# Fitting a nanobody to the strand and helix of PqqD

A tryptophan sits on a short strand of PqqD, the Coenzyme PQQ synthesis protein D of Streptomyces. Beside that strand runs a helix bearing both acidic and hydrophobic side chains, and together they form the site for our nanobody. The structures and outcomes here are computed predictions from a structural model, plausible but not verified by measurement.

Target sequence: MNLELPGHVSVTHTDDGGVLLDESTGEYWEINQSGAAVLRMLLEGASEQEAAQALIADLRPGEISPEGAVADIRELLAQLRAAELVVTS

Starting nanobody: DVQLVESGGGLVQPGGSLRLSCAASGFTFSISAMGWFRQAPGKEREFIGAITYNQILAFYAVSEKGRFTISRDNSKNTLYLQMNSLRPEDTAVYYCAAQRNMRPEEDSYDYWGQGTLVTVSS

Co-folded model of the target and the binder:
């Protein structure tokens, strides 16, 4: 999948994660630190599996399965798409 | 069949706190994205935030400025919304919502609770 920000959406990284701005509406959205890292990886062309591996690497062993990490990533992507903050092709 | 039932609403004074619950049944909590919405009288329904099953990824509307916290207790199939520092403009019906299986072409919540009324007033 090819993930992109629409031209009117920007992301700013913060100490707590990331803030997405929809410049067409002026609305702001916040994601946590793990979510910002995943989003950055996917925007740079990483696969969901690669992003899941990175997510697991930052956790204690056994805290989340590879399948659970992919599911969480897909849940986040569905939320971002519903808010029109990302597009896929 | 999927059912979402909100509870915990009521009358609260400005500056107070309230915890809403959403009991989910009819699907495994771990495979559906879930979130909280609210609708004030005369306003459009607005997104509050969502948290993933493993609670590793979270997404919030920034207007809440950390006053609201979403959590899950997967052993009880329950989603929570902790609301602090409540203001009269937080008066609304609060809804729990869930998405059906994550497919690329699906972009909205398919399941909604009936809502629970929160009134913030002196």
């Amino acid at each position: 999948m090819n993930l992109e920000l629409p031209g009117h959406v920007s992301v700013t990284h913060t100490d707590d994660g990331g803030v997405l701005l929809d410049e067409s509406t002026g609305e702001y959205w916040e994601i946590n630190q793990s979510g910002a890292a995943v989003l950055r990886m996917l925007l740079e062309g990483a696969s969901e599996q690669e992003a899941a591996q990175a997510l697991i690497a930052d956790l204690r062993p056994g805290e989340i399965s590879p399948e659970g990490a992919v599911a969480d990533i897909r849940e986040l992507l569905a939320q971002l798409r519903a808010a029109e903050l990302v597009v896929t092709s | 069949d999927v059912q979402l039932v909100e509870s915990g609403g009521g009358l609260v004074q400005p500056g107070g706190s309230l915890r809403l619950s959403c009991a989910a049944s009819g699907f495994t909590f771990s495979i559906s994205a879930m979130g909280w919405f609210r609708q004030a009288p005369g306003k459009e329904r607005e997104f509050i935030g969502a948290i993933t099953y493993n609670q590793i990824l979270a997404f919030y509307a920034v207007s809440e400025k950390g006053r609201f916290t979403i959590s899950r207790d997967n052993s009880k199939n329950t989603l929570y919304l902790q609301m602090n520092s409540l203001r009269p403009e937080d008066t609304a019906v609060y809804y729990c919502a869930a998405q059906r299986n994550m497919r690329p072409e699906e972009d909205s919540y398919d399941y909604w609770g009936q809502g629970t009324l929160v009134t913030v007033s002196s």

Numbering is sequential along each chain and follows no antibody scheme. At the start, the binder's CDR2 and the framework just after it pair backbones with the target strand around Trp29, while binder Thr52 and Asn54 meet Asp72 on the target helix. Each step edits the best binder so far, called the reference.

## CDR2 at the acidic helix

Step 1 changes the binder by p.Thr52Pro + p.Arg103Asp, and predicted binding is greatly impaired. In the reference, binder Thr52 hydrogen-bonds to target Asp72, while binder Arg103 has no lasting contact. The variant cannot be placed reliably, perhaps because proline removes the hydroxyl and constrains the loop.

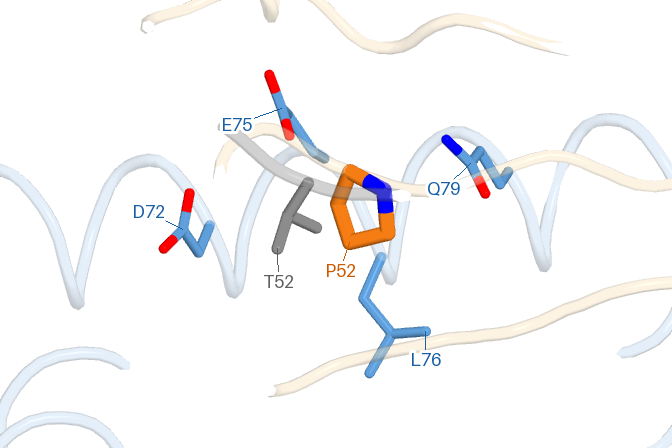
The p.Thr52Pro edit near target Asp72 and Glu75, with the old side chain gray, the new one orange and target residues blue. In every panel, a dashed line is a polar contact in that particular model; some don't hold up in repeat predictions, and the text doesn't count them.

With p.Asn54Gln + p.Pro104Tyr + p.Asp107Trp, step 2 likely ranks below the reference. The longer binder Gln54 loses asparagine's side-chain hydrogen bonds to target Asp72 and the Gly68 backbone, a plausible cost. In CDR3, Trp107 settles against target Glu75 and Ala78, while Tyr104 only grazes the surface.

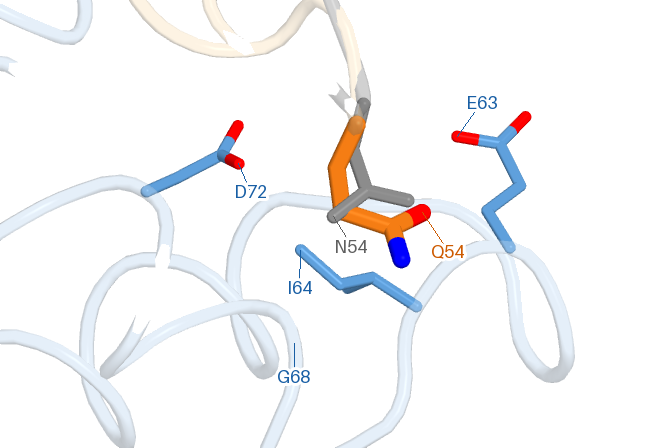
The p.Asn54Gln edit beside target Ile64, Gly68 and Asp72.

The p.Thr52Tyr + p.Ile56Glu + p.Ala58Met variant of step 3 shows sharply reduced predicted binding. No dependable pose emerges. Binder Ile56 normally rests on target Leu55, Leu59 and Ile64, an oily patch that probably suits glutamate poorly, though either companion edit could share the blame.

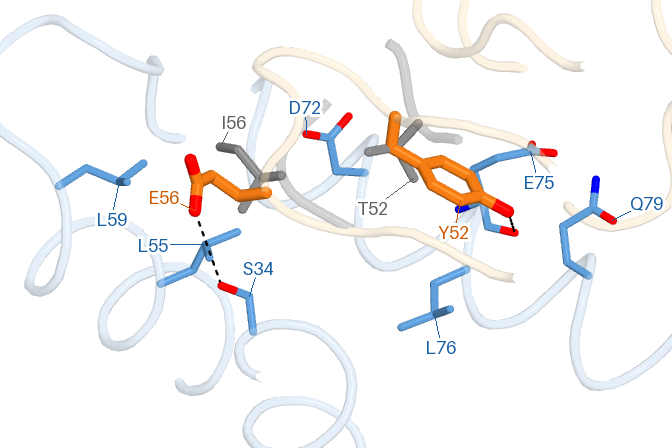
The p.Ile56Glu and p.Thr52Tyr edits with target Leu55, Leu59 and Asp72.

## Between helix and strand

Step 4 brings p.Tyr53Phe + p.Leu57His + p.Ala58Gly, and a large predicted loss follows. Binder Leu57 ordinarily nestles among target Leu55, Ile73 and Leu76, and binder Ala58 pairs backbones with target Asn32. The variant's placement is uncertain, but polar histidine and flexible glycine could unsettle both contacts.

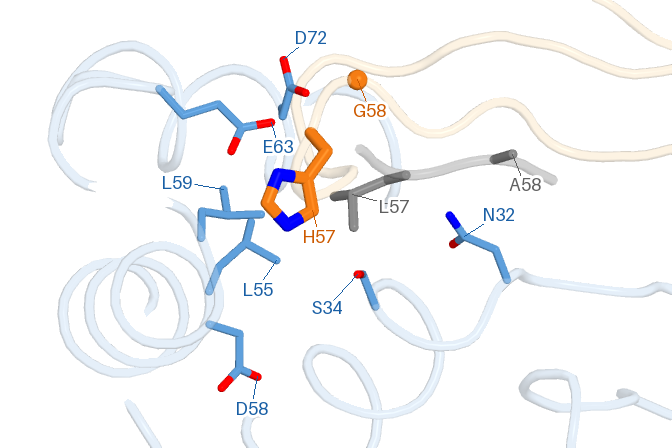
The p.Leu57His and p.Ala58Gly edits, overlaid on the reference pose near target Asn32 and Leu55.

With p.Ala33Val + p.Ala58Lys + p.Met102Gly, step 5 is expected to bind less well than the reference. Binder Val33 adds contact with target Gln79, but Gly102 gives up methionine's packing against target Glu75 and Ala78. Binder Lys58 keeps the backbone pairing with target Asn32 while dropping another hydrogen bond to it, and binder residues 53 and 54 each lose a backbone bond.

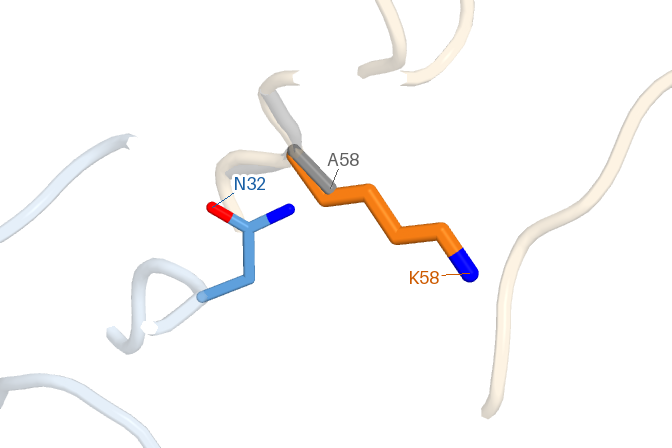
The p.Ala58Lys edit next to target Asn32.

## Around target Glu75 and Gln79

Step 6, the p.Ser32Tyr + p.Tyr53Arg + p.Gln99Lys variant, shows essentially unchanged modelled binding, so the reference stays. Binder Arg53 forms a salt bridge with target Glu75 and touches target Ala71, while the other two positions lose their faint contacts. Gains and losses may cancel.

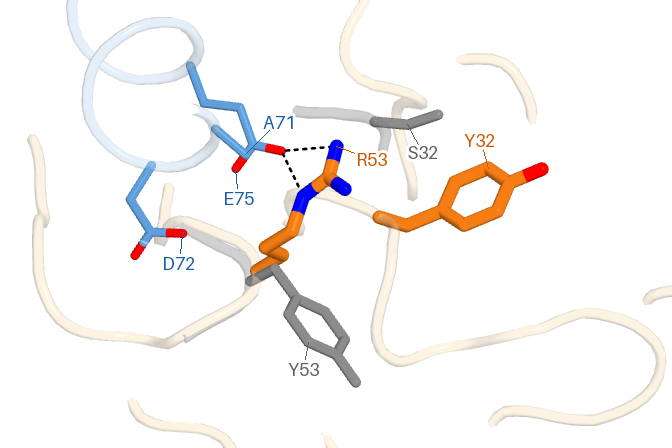
The p.Tyr53Arg and p.Ser32Tyr edits with target Ala71 and Glu75.

Step 7 applies p.Thr52Tyr + p.Glu106Asp, which impairs predicted binding. The model settles on no clear pose. Binder Glu106 has no regular partner to lose, so suspicion falls on fitting a bulky ring into threonine's place against target Asp72 and Glu75.

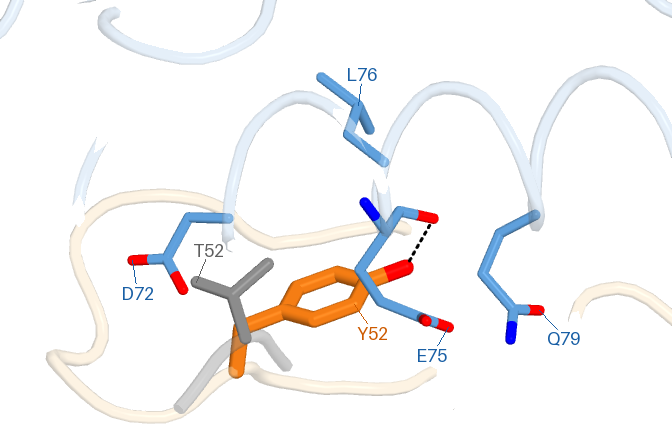
The p.Thr52Tyr edit near target Asp72, Glu75 and Leu76.

Carrying p.Ala33Ser + p.Phe59Tyr, step 8 likely falls below the reference. Binder Ala33 normally touches target Glu75, and binder Phe59 fills a largely hydrophobic pocket that includes target Trp29, Ile31, Leu80 and Leu85. Each edit adds a hydroxyl that may be awkward to bury, but there is no reliable pose to check.

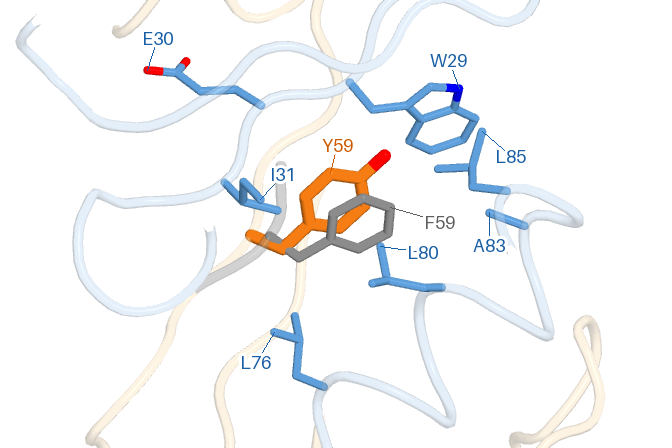
The p.Phe59Tyr edit, overlaid on the reference pose among target Trp29, Ile31 and Leu80.

In step 9, the p.Ser30Tyr + p.Tyr109Phe variant shows weaker computed binding. Binder Ser30 has no settled contact, whereas Tyr109 hydrogen-bonds to target Gln79. Phenylalanine's side chain cannot make that bond, a possible cause, although the new pose is unresolved.

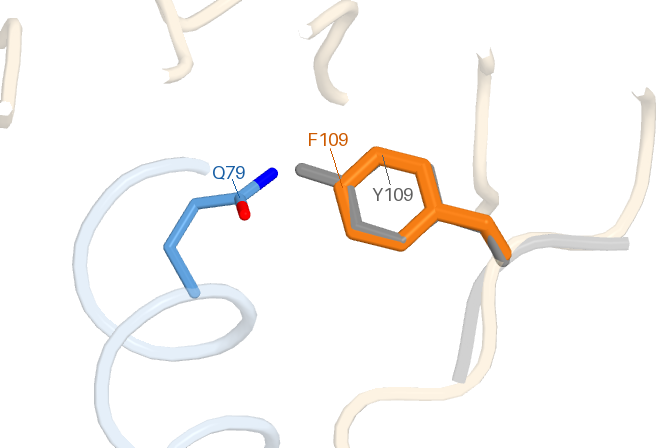
The p.Tyr109Phe edit, overlaid on the reference pose beside target Gln79.

Step 10 changes the binder by p.Tyr53Arg + p.Arg100Asp. Predicted binding is enhanced, and this becomes the reference. Binder Arg53 keeps the backbone hydrogen bond to target Glu75 and adds a salt bridge, matching positive charge to the acidic helix. Binder Asp100 makes no lasting contact, but binder Glu106 now pairs with target Arg81. Since Arg53 brings no net gain in step 6, its companions appear to matter.

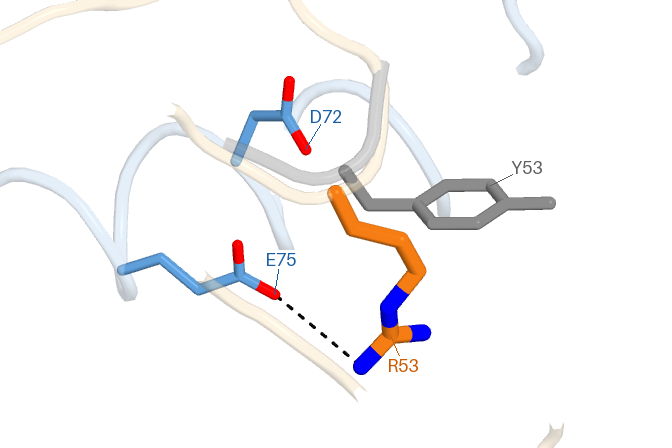
The p.Tyr53Arg edit with target Asp72 and Glu75.

## The CDR2 tip near target Gly68

With p.Asn54Tyr + p.Tyr109Phe, step 11 likely ranks below the new reference. Both rings lie against the target, but side-chain hydrogen bonds to target Gly68, Asp72 and Gln79 disappear. Despite new backbone bonds nearby, packing seems a poor substitute for these polar links.

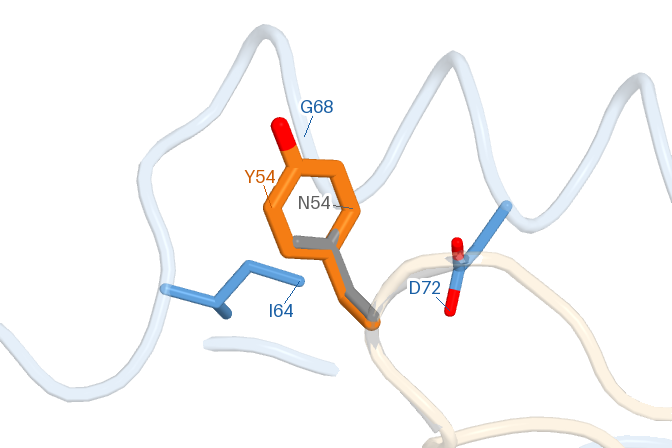
The p.Asn54Tyr edit beside target Ile64, Gly68 and Asp72.

The p.Ser32Val + p.Arg53Tyr + p.Asn54Arg variant of step 12 shows much weaker predicted binding. It has no trustworthy pose. The edits remove the arginine that pairs with target Glu75 and replace the compact binder Asn54, which suggests that positive charge cannot simply be moved one position along.

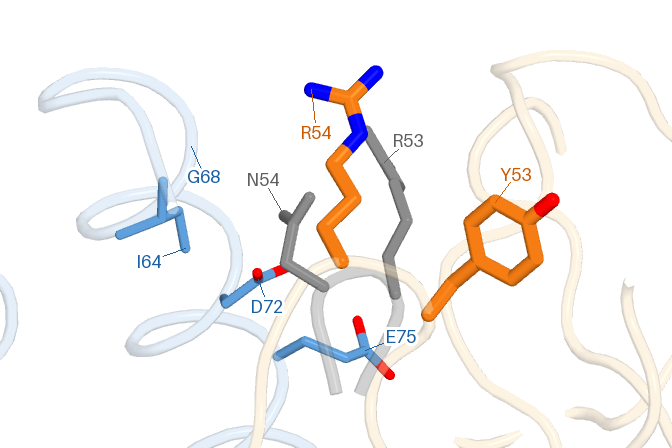
The p.Asn54Arg and p.Arg53Tyr edits near target Gly68, Asp72 and Glu75.

## The hydrophobic pockets

Step 13 introduces p.Ala33Pro + p.Leu57Tyr, and modelled binding suffers. Binder Pro33 leans on target Glu75, and binder Tyr57 keeps leucine's partners while also reaching target Gly35 and Val38. However, binder Ile56 loses target Leu59, and binder Val62 loses its packing with target Tyr28. The larger ring may displace its neighbours.

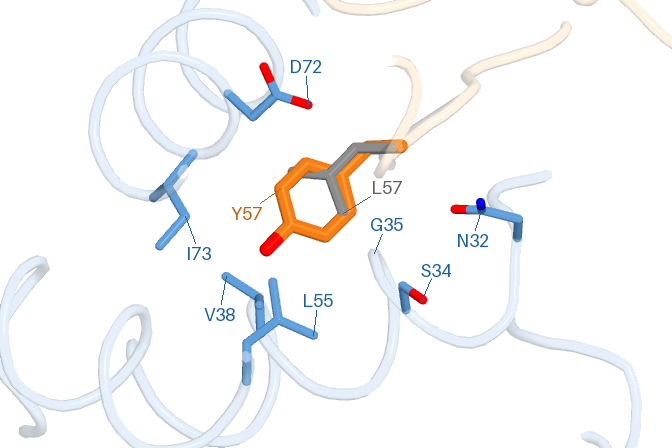
The p.Leu57Tyr edit among target Gly35, Val38, Leu55 and Ile73.

With p.Arg53Tyr + p.Leu57Phe + p.Phe59Gln, step 14 likely ranks far below the reference. No convincing pose is found. The salt bridge to target Glu75 loses its arginine, one pocket receives a bulkier residue and the other a polar one, and any of these could hurt.

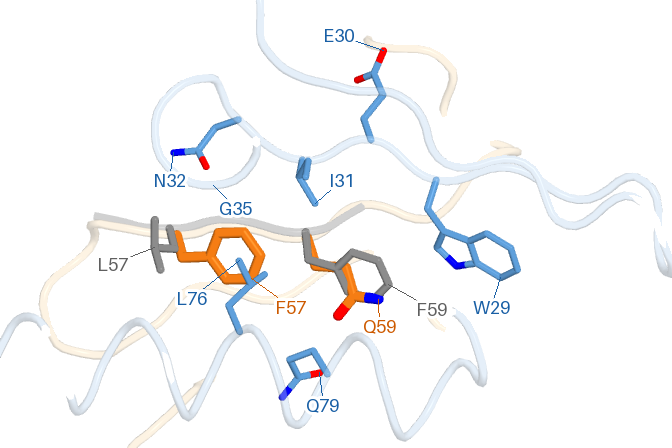
The p.Leu57Phe and p.Phe59Gln edits, overlaid on the reference pose near target Trp29, Ile31 and Leu76.

Step 15, the p.Arg53Asn + p.Leu57Val variant, shows greatly reduced computed binding. Binder Asn53 keeps the backbone bond to target Glu75 without the salt bridge. The shorter binder Val57 reaches only target Gly35 and Leu76, losing partners such as Leu55 and Ile73, so the pocket is probably underfilled.

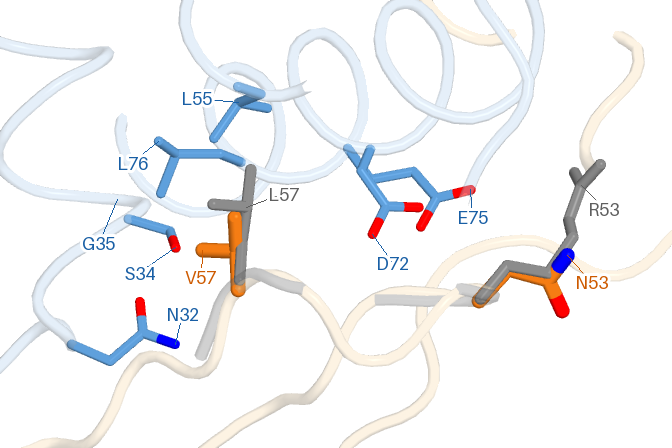
The p.Leu57Val and p.Arg53Asn edits with target Leu55, Glu75 and Leu76.

Step 16 makes p.Ile56Leu + p.Phe59Tyr, with no net effect predicted, and the reference stands. Binder Leu56 trades target Leu59 for Ala69 and Asp72. Binder Tyr59 keeps target Trp29 and Gln79 and gains Leu76, but leaves Ile31, Leu80, Ala83 and Leu85. These conservative swaps seem tolerable together.

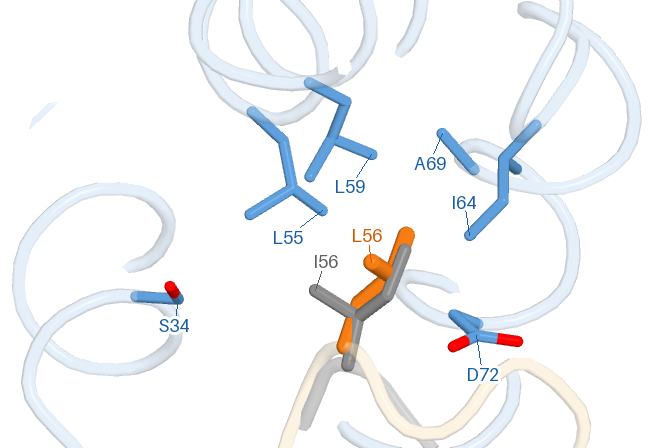
The p.Ile56Leu edit among target Leu55, Leu59, Ile64 and Ala69.

## Across CDR2 and CDR3

With p.Ala58Lys + p.Glu105Tyr + p.Asp107Ile, step 17 likely ranks above the reference, and replaces it. Binder Lys58 preserves alanine's contacts with target Asn32, and binder Tyr105 has no regular partner. Binder position 107 shifts from target Ala82 to Ala78, while the salt bridge to target Arg81 goes. Isoleucine may suit this alanine-rich surface better than aspartate, but no variant isolates it.

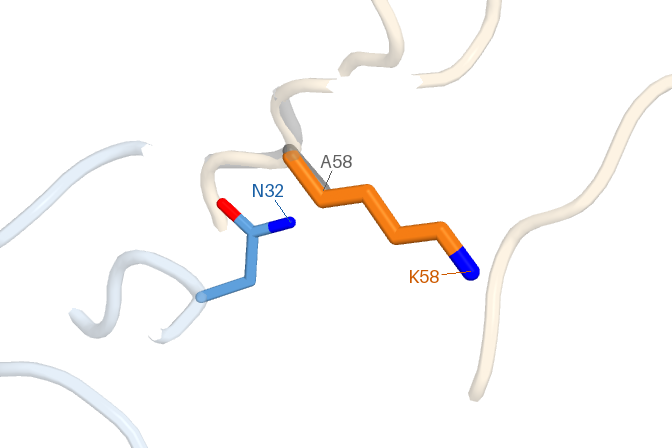
The p.Ala58Lys edit beside target Asn32.

The p.Thr52Asp + p.Gln55Tyr + p.Phe59Leu variant of step 18 shows far weaker predicted binding. Binder Asp52 loses threonine's hold on target Asp72 and Glu75, plausibly through charge repulsion, and binder Arg53 and Asn54 lose hydrogen bonds too. Binder Tyr55 finds no stable contact, while binder Leu59 retains most of phenylalanine's partners.

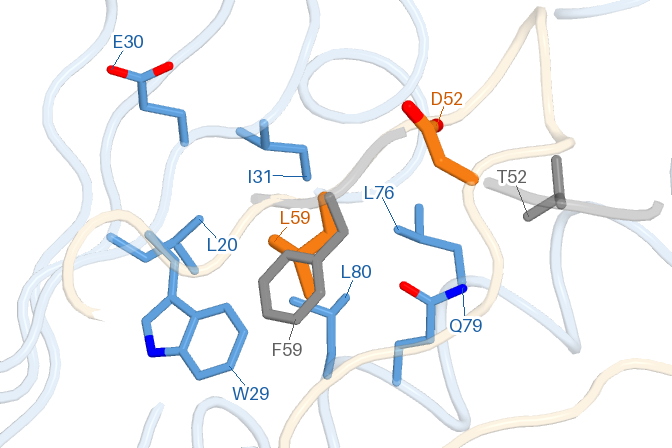
The p.Phe59Leu and p.Thr52Asp edits with target Trp29, Ile31, Leu76 and Gln79.

Step 19 changes the binder by p.Gln55Gly + p.Arg103Asp + p.Glu106Asp. Predicted binding improves, and the edits are kept. Binder position 55 only brushes target Asp72 before and after, and neither CDR3 position has a lasting contact. Binder Arg53 gains target Ala71, but binder Ile56 and Val62 lose contacts. Glycine may ease the CDR2 turn, though the contacts do not explain the gain.

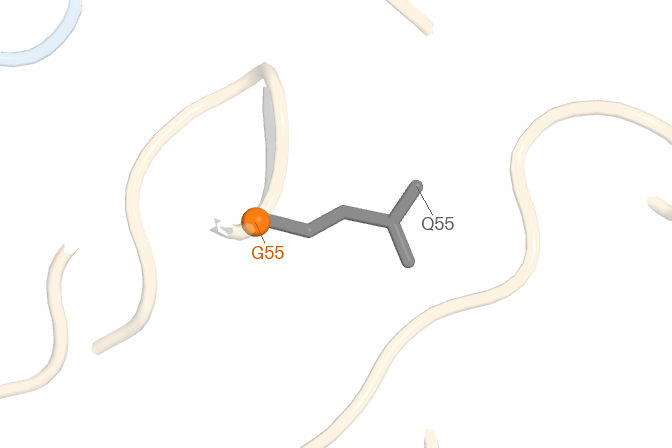
The p.Gln55Gly edit, with no target residue close enough to draw.

## The whole interface

The step 19 design is the best overall, and is predicted to bind far better than the start. It carries p.Tyr53Arg + p.Gln55Gly + p.Ala58Lys + p.Arg100Asp + p.Arg103Asp + p.Glu105Tyr + p.Glu106Asp + p.Asp107Ile.

Final nanobody: DVQLVESGGGLVQPGGSLRLSCAASGFTFSISAMGWFRQAPGKEREFIGAITRNGILKFYAVSEKGRFTISRDNSKNTLYLQMNSLRPEDTAVYYCAAQDNMDPYDISYDYWGQGTLVTVSS

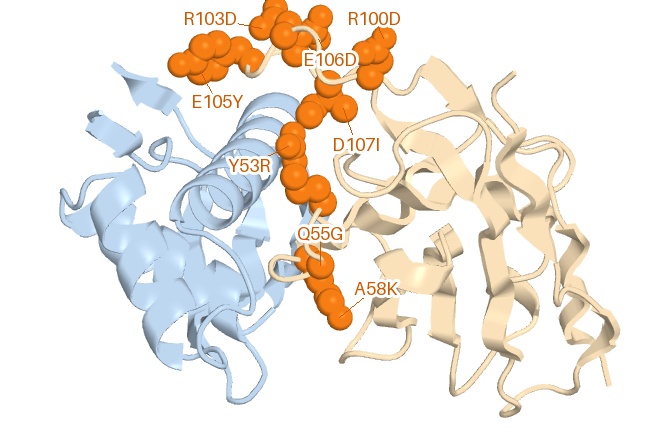
The final complex, with the target pale blue, the binder pale orange and side chains that differ from the start as orange spheres.

The predictions favor a binder anchored by CDR2. Facing target Asp72 and Glu75, they prefer the compact hydrogen bonders Thr52 and Asn54, flanking a positive Arg53. The hydrophobic surfaces call for isoleucine or leucine at binder position 56, leucine at 57 and an aromatic ring at 59, while the backbones of binder residues 58 and 60 pair with the target strand.

In CDR3, the favored design keeps Tyr109 hydrogen-bonded to target Gln79, sets Ile107 against target Ala78 and Ala82, and rests Tyr105 on target Arg81.

Because every step combines edits, the warnings are inferences. The predictions argue against proline, bulk or negative charge at binder position 52, longer side chains at 54, an acid at 56, and anything smaller, larger or more polar than leucine at 57.